Mutational analysis of a nanobody against a halobacterial DUF5615 protein

A phenylalanine on a helix marked the binding site on the target, a DUF5615 domain-containing protein from Halobacteria. The site also included valine-rich strands and loops bearing acidic residues. The binder was a 116-residue nanobody (VHH). All structures and binding effects described here were computed, and none was measured.

Target sequence: MQILCDQNVPQKYVDALSDTGGITVSTVREKLSADASDQEIAMYAADNDWVILTNDSDFFGDGREFGLLVYSQLEDPRPGEIIDAVQAIDSAYETNSEVVEVVPDGWV

Starting binder sequence: QLQLVESGGGLVQAGGSMRLSCAASGSVSVDAVGWHRQAPGKQRELVAAILGDFTYADDSVKGRFTISRDNTKNTVYLQMNSLKVEDTAVYYCARMGGPPPNRSYWGQGTQVTVSS

The predicted pose of the binder on its target:
Amino acid sequence: MQILCDQNVPQKYVDALSDTGGITVSTVREKLSADASDQEIAMYAADNDWVILTNDSDFFGDGREFGLLVYSQLEDPRPGEIIDAVQAIDSAYETNSEVVEVVPDGWV
Amino acid sequence: QLQLVESGGGLVQAGGSMRLSCAASGSVSVDAVGWHRQAPGKQRELVAAILGDFTYADDSVKGRFTISRDNTKNTVYLQMNSLKVEDTAVYYCARMGGPPPNRSYWGQGTQVTVSS
Repeated sequence: MQILCDQNVPQKYVDALSDTGGITVSTVREKLSADASDQEIAMYAADNDWVILTNDSDFFGDGREFGLLVYSQLEDPRPGEIIDAVQAIDSAYETNSEVVEVVPDGWV
Repeated sequence: QLQLVESGGGLVQAGGSMRLSCAASGSVSVDAVGWHRQAPGKQRELVAAILGDFTYADDSVKGRFTISRDNTKNTVYLQMNSLKVEDTAVYYCARMGGPPPNRSYWGQGTQVTVSS
């Protein structure tokens, strides 16, 4: 699974995902810019088969052509829980663009 | 197997309100659940969704429709306010994600008819 972290994703999640075998990680800042719009991020993810990791519901919509992982900033889950959930989801899905999941809830 | 049953549809005058219910046979507290609608001659479209603590509403209904979940009743609601004739459709509840990933089925739906 290749995961594109949006601008609001805490570095602890980016670092933990980067240290995990079988997961490719990048950030919107690296691939686009720090001020990229949600539309630019969505088009990039769809064109390059990324799963977006975000706390933002604006990525969820009809006609979505990219995978989506949503976490709760309020619950502030541990990085290890995010990693365990992502690995379970990766094993359960064959196609990145079909992924729509809340992490880590129910997966760990 | 999780089962979802829609109810609460009917006839309502334009400007009116209606609440749809989606009763689940088990917990959906960690699932992505959406309300979809299909008007005659149109493709089925996502209207609103709830994913954990997040909600989504399509621009056509934003500010008028509110999705919510009562985990004690395993029920997802769609509160529809300021209804318009254009909101006339069959409304479907569907599970869109959650562990383990399974395919949502499309039930019979509930008819919403908005009269002028």

In the starting model, binder residues Leu46, Ala49, Leu51, Tyr56 and Met96 gathered around target Phe60, while CDR3 reached toward target Tyr93 and Trp107. Each trial mutated the best design so far, termed the incumbent, and mutations were carried forward only where stated. Below, target residues are identified as such, and all others belong to the binder.

Trial 1. V30N/G98R replaced Val30 in CDR1, which touched target Asp105, and Gly98 in CDR3, whose backbone hydrogen-bonded to target Glu101. With these mutations, the modelled complex seemed about as tightly bound. Asn30 added target Gly106, and Arg98 lay against target Tyr93. Arg98 and Arg95 formed salt bridges with target Glu98 and Glu101, respectively, but lost packing at Pro99 and Pro101 may have offset these gains.

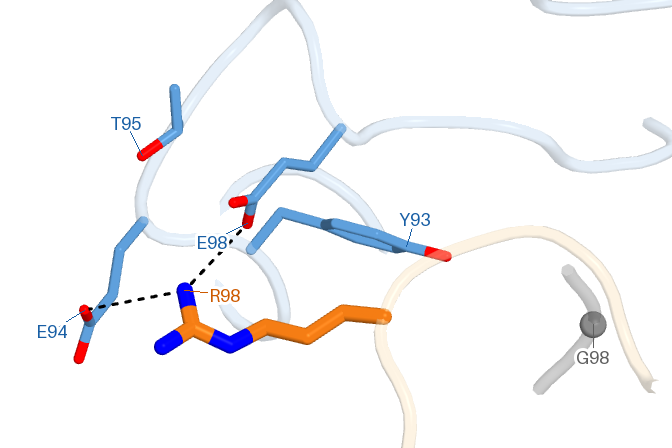
G98R near target Tyr93 and Glu98, with the old binder laid onto the new pose (old side chain gray, new orange, target residues blue). Here and below, any dashes link polar atoms that lie close in one sampled model; the text goes by what most predictions agree on, which may be fewer bonds.

Trial 2. M96Y/P99S altered CDR3, where Met96 contacted target Phe60 and Pro99 rested on target Gly106 and Trp107. The binder was predicted to underperform the incumbent. No reliable pose emerged, so crowding by tyrosine and loss of proline's rigidity remained conjectures.

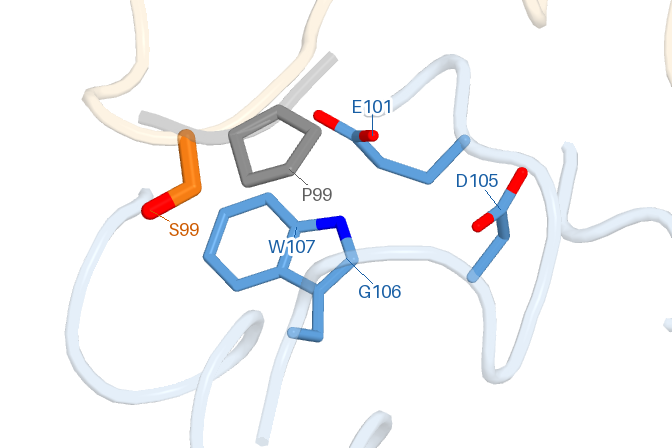
P99S with target Gly106 and Trp107.

Trial 3. T55L/G97Y changed Thr55 in CDR2, whose backbone hydrogen-bonded to target Ser57, and Gly97 in CDR3, which grazed target Val100 and Glu101. The variant was computed to be a far weaker binder than the incumbent. It could not be placed with confidence. A ring may not have fitted in place of glycine, although neither mutation was tested alone.

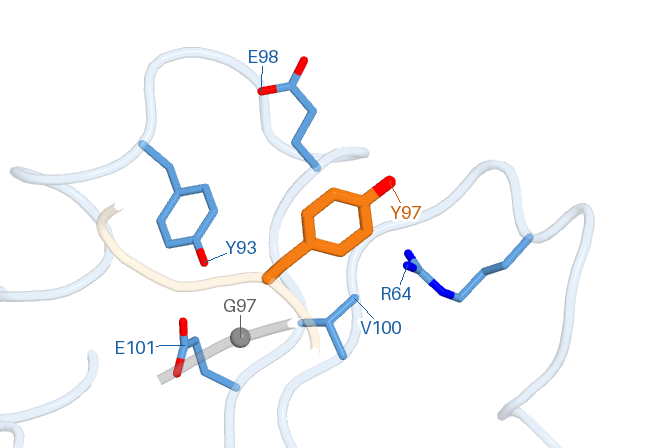
G97Y with target Tyr93, Val100 and Glu101.

Trial 4. G52Y/D53E replaced two CDR2 residues: Gly52, which scarcely reached target Val102, and Asp53, which sat near the like charge of target Glu75. The predicted outcome was a more stable complex, and the variant became the incumbent. Tyr52 packed against target Tyr71, Ser72, Val102 and Asp105 and hydrogen-bonded to the backbone of target Val103 and Asp105. Glu53 touched target Leu74 and hydrogen-bonded to target Ser72 and the backbone of target Gln73. Filling vacant space and repositioning the carboxylate could both have helped.

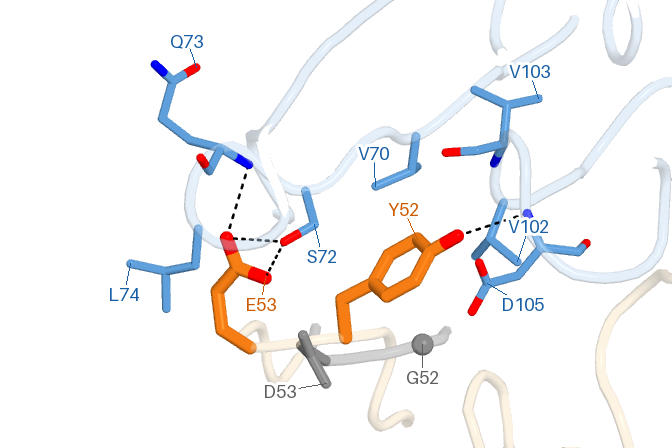
G52Y/D53E with target Ser72, Gln73, Leu74, Val102 and Asp105.

Trial 5. A32I/G98R enlarged Ala32 in CDR1, which abutted target Val102, and Gly98, the backbone partner of target Glu101. The variant's predicted affinity was far lower than the incumbent's. No dependable pose was obtained. Because Arg98 had been tolerated in trial 1, crowding by the branched isoleucine seemed plausible, though the backgrounds differed.

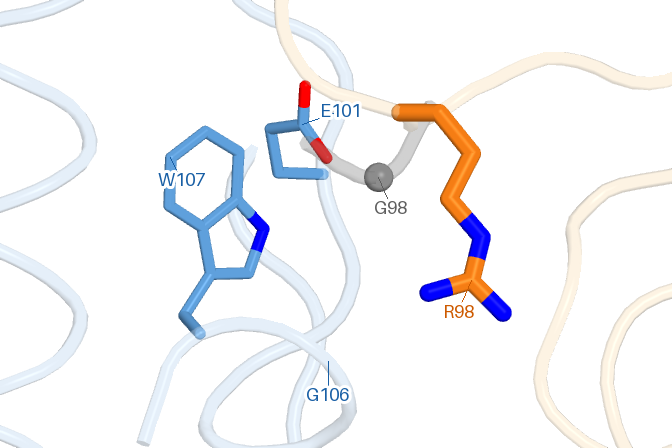
G98R with target Glu101, Gly106 and Trp107.

Trial 6. F54L removed a CDR2 ring that lay against target Asn55, Ser57 and Val70. The variant was expected to surpass the incumbent in binding by a wide margin, and replaced it. Leu54 contacted target Asn55, Asp56 and Phe60, while Met96 left target Phe60. The smaller side chain probably fitted better beside the target's ring while remaining hydrophobic.

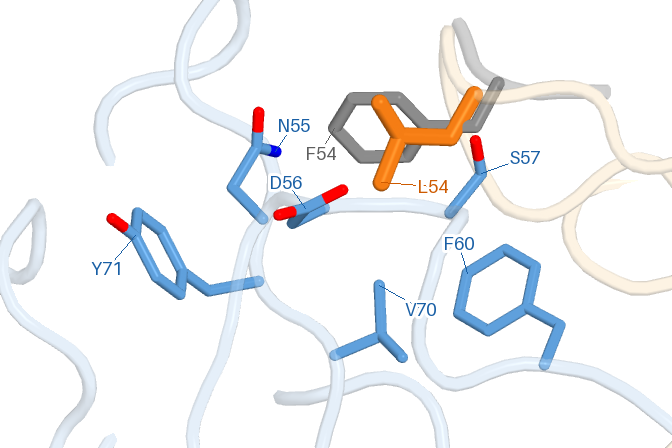
F54L with target Asn55, Asp56, Ser57, Phe60 and Val70.

Trial 7. L51W/M96I changed Leu51 in CDR2, seated on target Phe60, Val70 and Val102, and Met96, which brushed target Val100. With this pair, the modelled complex seemed much more loosely bound. Both new residues kept the same partners, but Asp31 lost target Asp105 and Tyr52 lost its packing against target Val103. These modest shifts did not reveal which mutation was responsible.

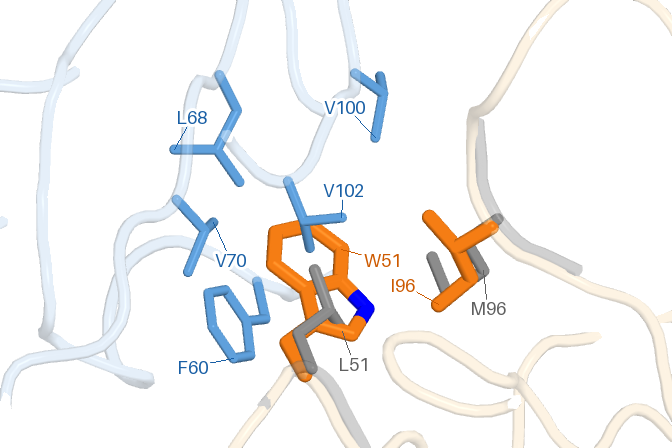
L51W/M96I with target Phe60, Val70, Val100 and Val102.

Trial 8. L54N/R95K replaced Leu54, which touched target Asn55, Asp56 and Phe60, and Arg95 in CDR3, then salt-bridged to target Asp105. In the prediction, the binder underperformed the incumbent. Asn54 exchanged packing for a hydrogen bond to the backbone of target Asn55, and Lys95 had no lasting partner. Pro101 left target Ala92 and Tyr93, with Arg103 taking up the latter. Losing either the nonpolar contact or the salt bridge could have been costly.

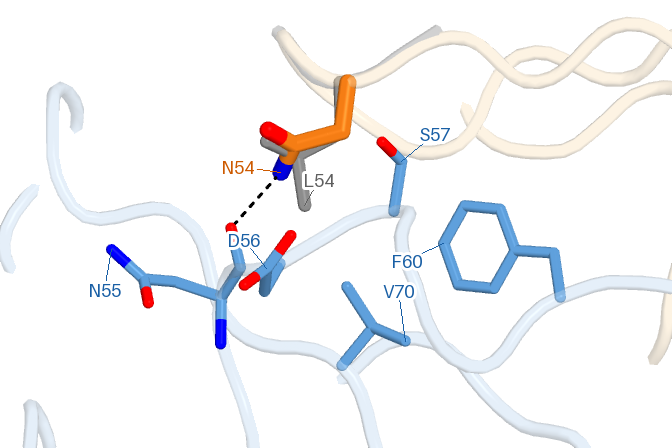
L54N with target Asn55, Asp56 and Phe60.

Trial 9. A32L lengthened the small side chain facing target Val102. The variant was predicted to be a weaker binder than the incumbent. Leu32 met target Phe60 instead, Tyr52 lost target Tyr71, and contacts around target Asp105 were rearranged. Together with trial 5, this suggested that position 32 had little spare room.

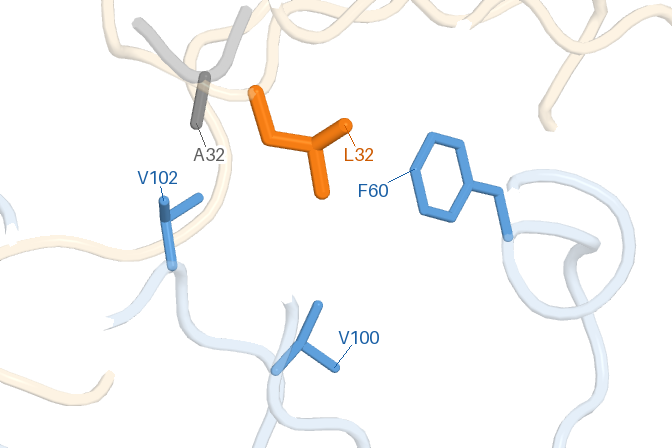
A32L with target Phe60, Val100 and Val102.

Trial 10. L51Y replaced the leucine lying on target Phe60, Val70 and Val102. The computed outcome was a destabilized complex. Tyr51 retained those partners and Pro101 gained target Trp107, so the contacts did not explain the decline. A hydroxyl in nonpolar surroundings was one possible cost.

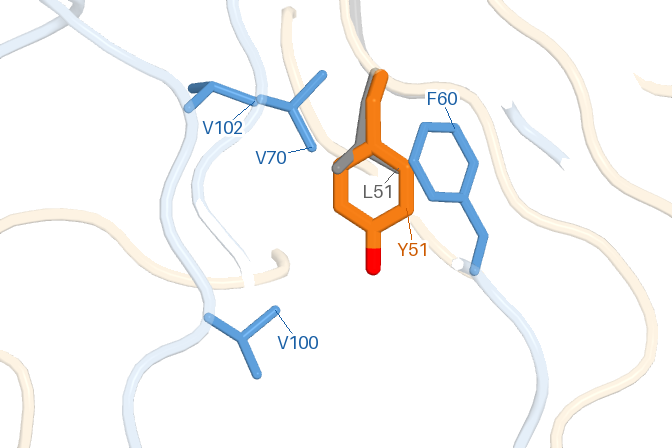
L51Y with target Phe60, Val70 and Val102.

Trial 11. L51R/Y52F changed Leu51, on the same hydrophobic patch, and Tyr52, which packed along the target strands and hydrogen-bonded to the backbone of target Val103 and Asp105. Modelled affinity appeared far lower than the incumbent's. No trustworthy pose was available. Burying arginine's charge was a plausible penalty, but could not be separated from removal of the tyrosine hydroxyl.

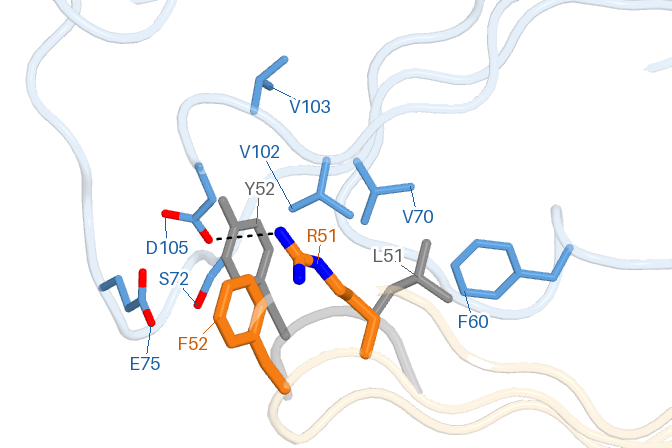
L51R/Y52F with target Phe60, Val70, Val103 and Asp105.

Trial 12. L54S/G98R replaced Leu54, beside target Asn55, Asp56 and Phe60, and Gly98, hydrogen-bonded to target Glu101. The variant was expected to fall far short of the incumbent in binding. Its pose was unresolved. As in trial 8, a polar residue at position 54 may have sacrificed useful packing, although Arg98 could also have contributed.

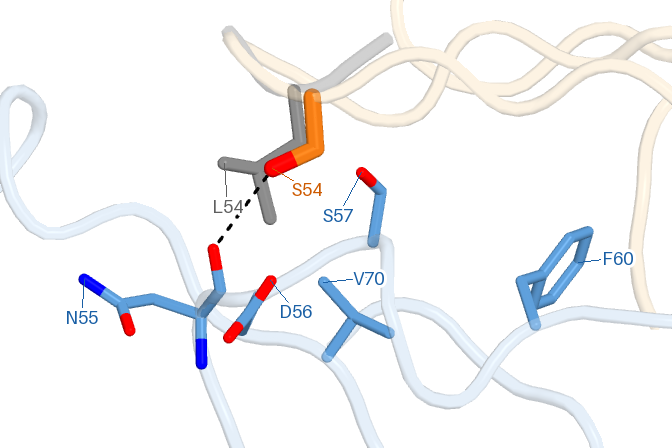
L54S with target Asn55, Asp56 and Phe60.

Trial 13. Y52S/L54I shortened Tyr52, whose partners included target Tyr71, Val102 and Asp105, and reshaped Leu54 beside target Phe60. With both mutations, the predicted complex seemed about as tightly bound. Ser52 kept only target Val102, and Arg95 lost its salt bridge. Ile54 contacted target Asn55, Ser57 and Phe60, and Pro101 gained target Trp107. The tyrosine's contacts were apparently either dispensable or compensated.

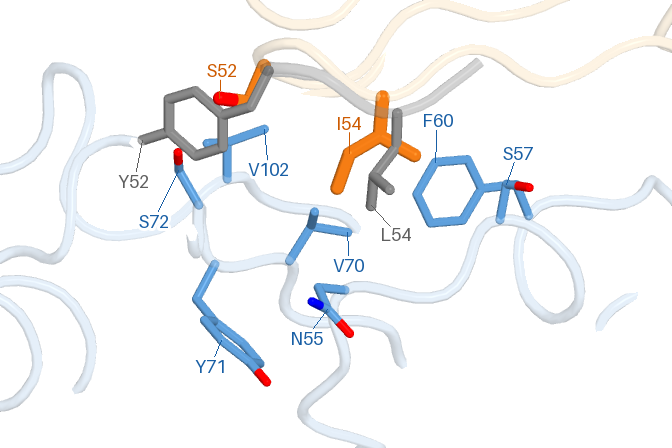
Y52S/L54I with target Asn55, Ser57, Phe60 and Val102.

Trial 14. E53T/L54H changed Glu53, hydrogen-bonded to target Ser72 and the backbone of target Gln73 and Leu74, and Leu54, next to target Phe60. The binder was predicted to underperform the incumbent severely. Thr53 made no persistent contact, and His54 only skimmed target Asn55 and Ser57. Threonine was probably too short to reach the loop, and histidine may have been too polar to substitute for leucine.

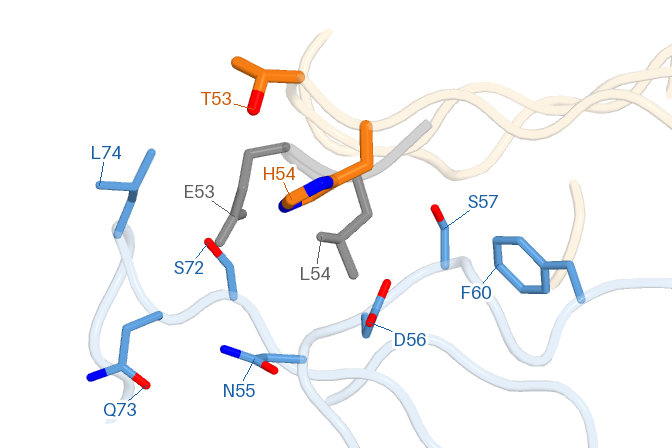
E53T/L54H with target Asn55, Phe60, Ser72, Gln73 and Leu74.

Trial 15. L51W/T55I replaced Leu51, on target Phe60, Val70 and Val102, and Thr55, whose backbone bonded to target Ser57. The variant was computed to be a stronger binder and became the incumbent. Trp51 left target Phe60 and spread over target Val70, Tyr71, Ser72, Val102, Val103 and Asp105, partly taking over from Tyr52. Ile55 kept the backbone bond, Leu46 gained target Phe60, and Tyr56 gained target Ser57 and Asp58. The indole sat differently than in trial 7, suggesting that its value depended on the accompanying residues at positions 55 and 96.

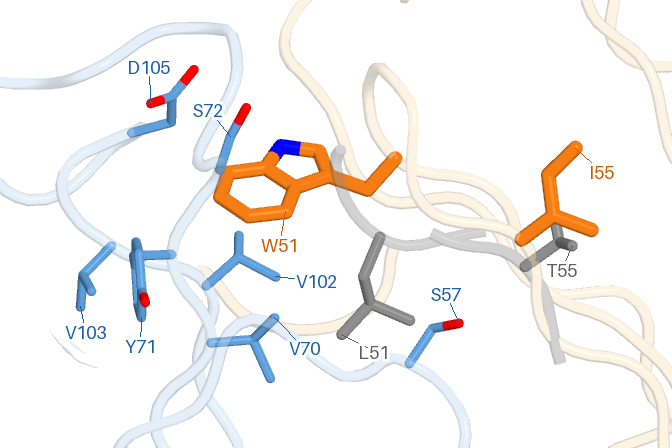
L51W/T55I with target Ser57, Val70, Tyr71, Val102 and Asp105.

Trial 16. P99K/P101N replaced the CDR3 residues Pro99, on target Gly106 and Trp107, and Pro101, on target Ala92 and Tyr93. The predicted effect was to destabilize the complex. Lys99 retained only target Trp107, and Asn101 had no consistent contact. The prolines had probably supplied both nonpolar surface and a stiffer loop.

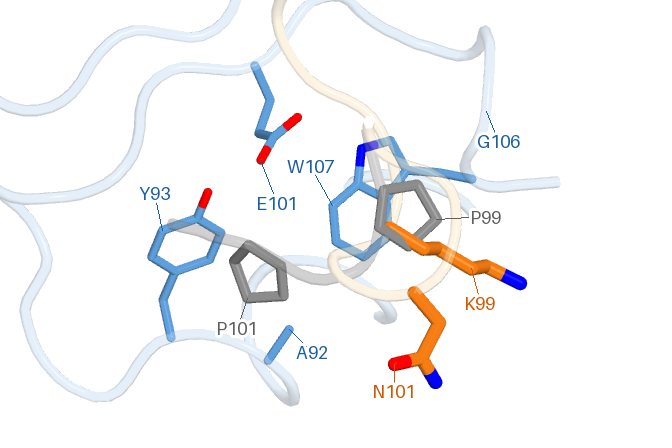
P99K/P101N with target Ala92, Tyr93, Gly106 and Trp107.

Trial 17. V30T/D31I altered CDR1, where Val30 just reached target Asp105 and Asp31 had no stable partner. Predicted affinity was higher than the incumbent's, and both mutations were carried forward. Contacts were essentially unchanged and offered no explanation. Removing a negative charge near an acidic surface may have helped.

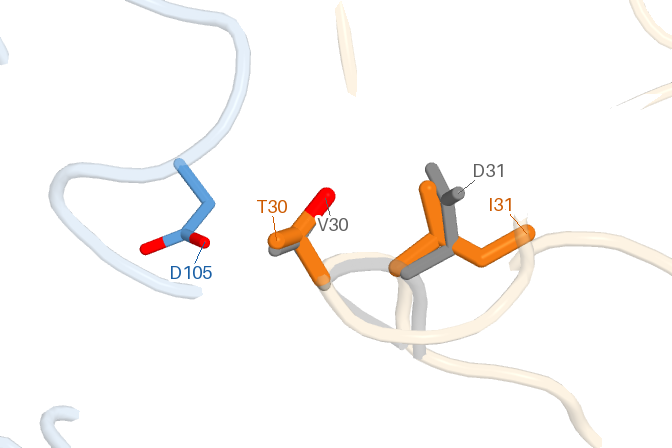
V30T/D31I with target Asp105.

Trial 18. T30K/Y56D replaced Thr30, in marginal contact with target Asp105, and Tyr56 in CDR2, which covered target Ser57, Asp58, Phe60 and Gly61. The variant was expected to fall well short of the incumbent in binding. Lys30 remained peripheral. Asp56 hydrogen-bonded to the backbone of target Phe59 and Phe60 but lay close to target Asp58, and Leu46 and Ile55 lost their backbone bonds. Charge repulsion and loss of the ring were likely contributors to the large drop.

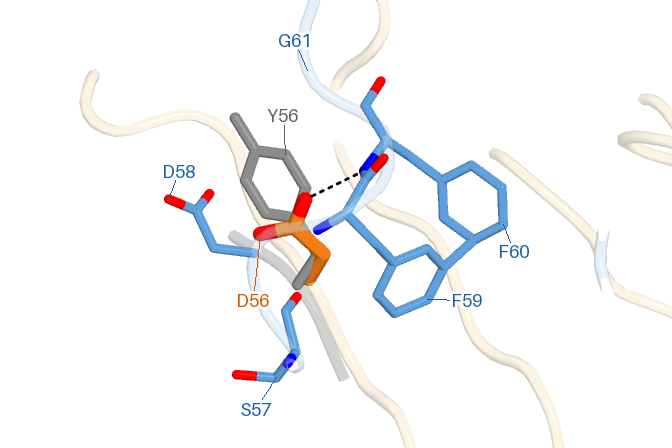
Y56D with target Ser57, Asp58, Phe59 and Phe60.

Trial 19. W51I removed the indole that spanned target Val70 to Ser72 and target Val102, Val103 and Asp105. With this mutation, the modelled complex seemed far more loosely bound. Ile51 reached only target Phe60 and Val70, and Ala32 lost target Val102. Tyr52 returned to target Tyr71 and Val102, but apparently could not make up for the indole's broad coverage.

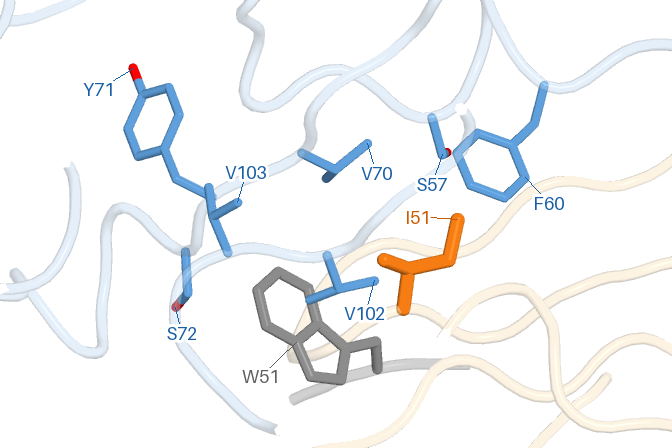
W51I with target Phe60, Val70, Tyr71 and Val102.

The best design was that of trial 17, carrying V30T/D31I/L51W/G52Y/D53E/F54L/T55I. It was predicted to bind far better than the starting nanobody, and its interface was modelled with confidence.

Final binder sequence: QLQLVESGGGLVQAGGSMRLSCAASGSVSTIAVGWHRQAPGKQRELVAAIWYELIYADDSVKGRFTISRDNTKNTVYLQMNSLKVEDTAVYYCARMGGPPPNRSYWGQGTQVTVSS

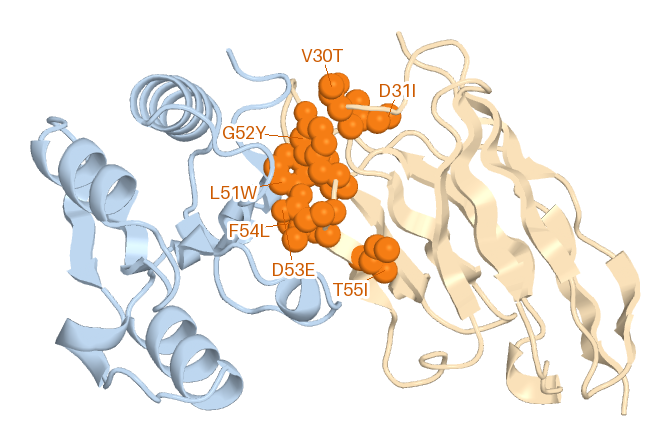
The final complex, with the target in pale blue, the binder in pale orange and side chains that differ from the start as orange spheres.

Overall, the predictions favored an interface carried by CDR2. They preferred tryptophan across the target strands at position 51, in the company of Ile55 and Met96, and a glutamate at 53 long enough to hydrogen-bond to the loop from target Ser72 to Leu74. Position 54 suited a medium aliphatic residue, although Leu54 was not among the final model's principal contacts. An aromatic residue at 56 covered target Phe60 alongside Leu46 and Met96, whereas Tyr52 made many contacts but appeared replaceable in one background.

Outside CDR2, the predictions favored a small Ala32 against target Val102, prolines at 99 and 101, and uncharged residues at 30 and 31. They disfavored bulk at 32 and tyrosine or isoleucine at 51. On the less certain evidence of paired mutations, they also argued against a charge at 51, polar residues at 54, a ring at 97 and an acid at 56 facing target Asp58.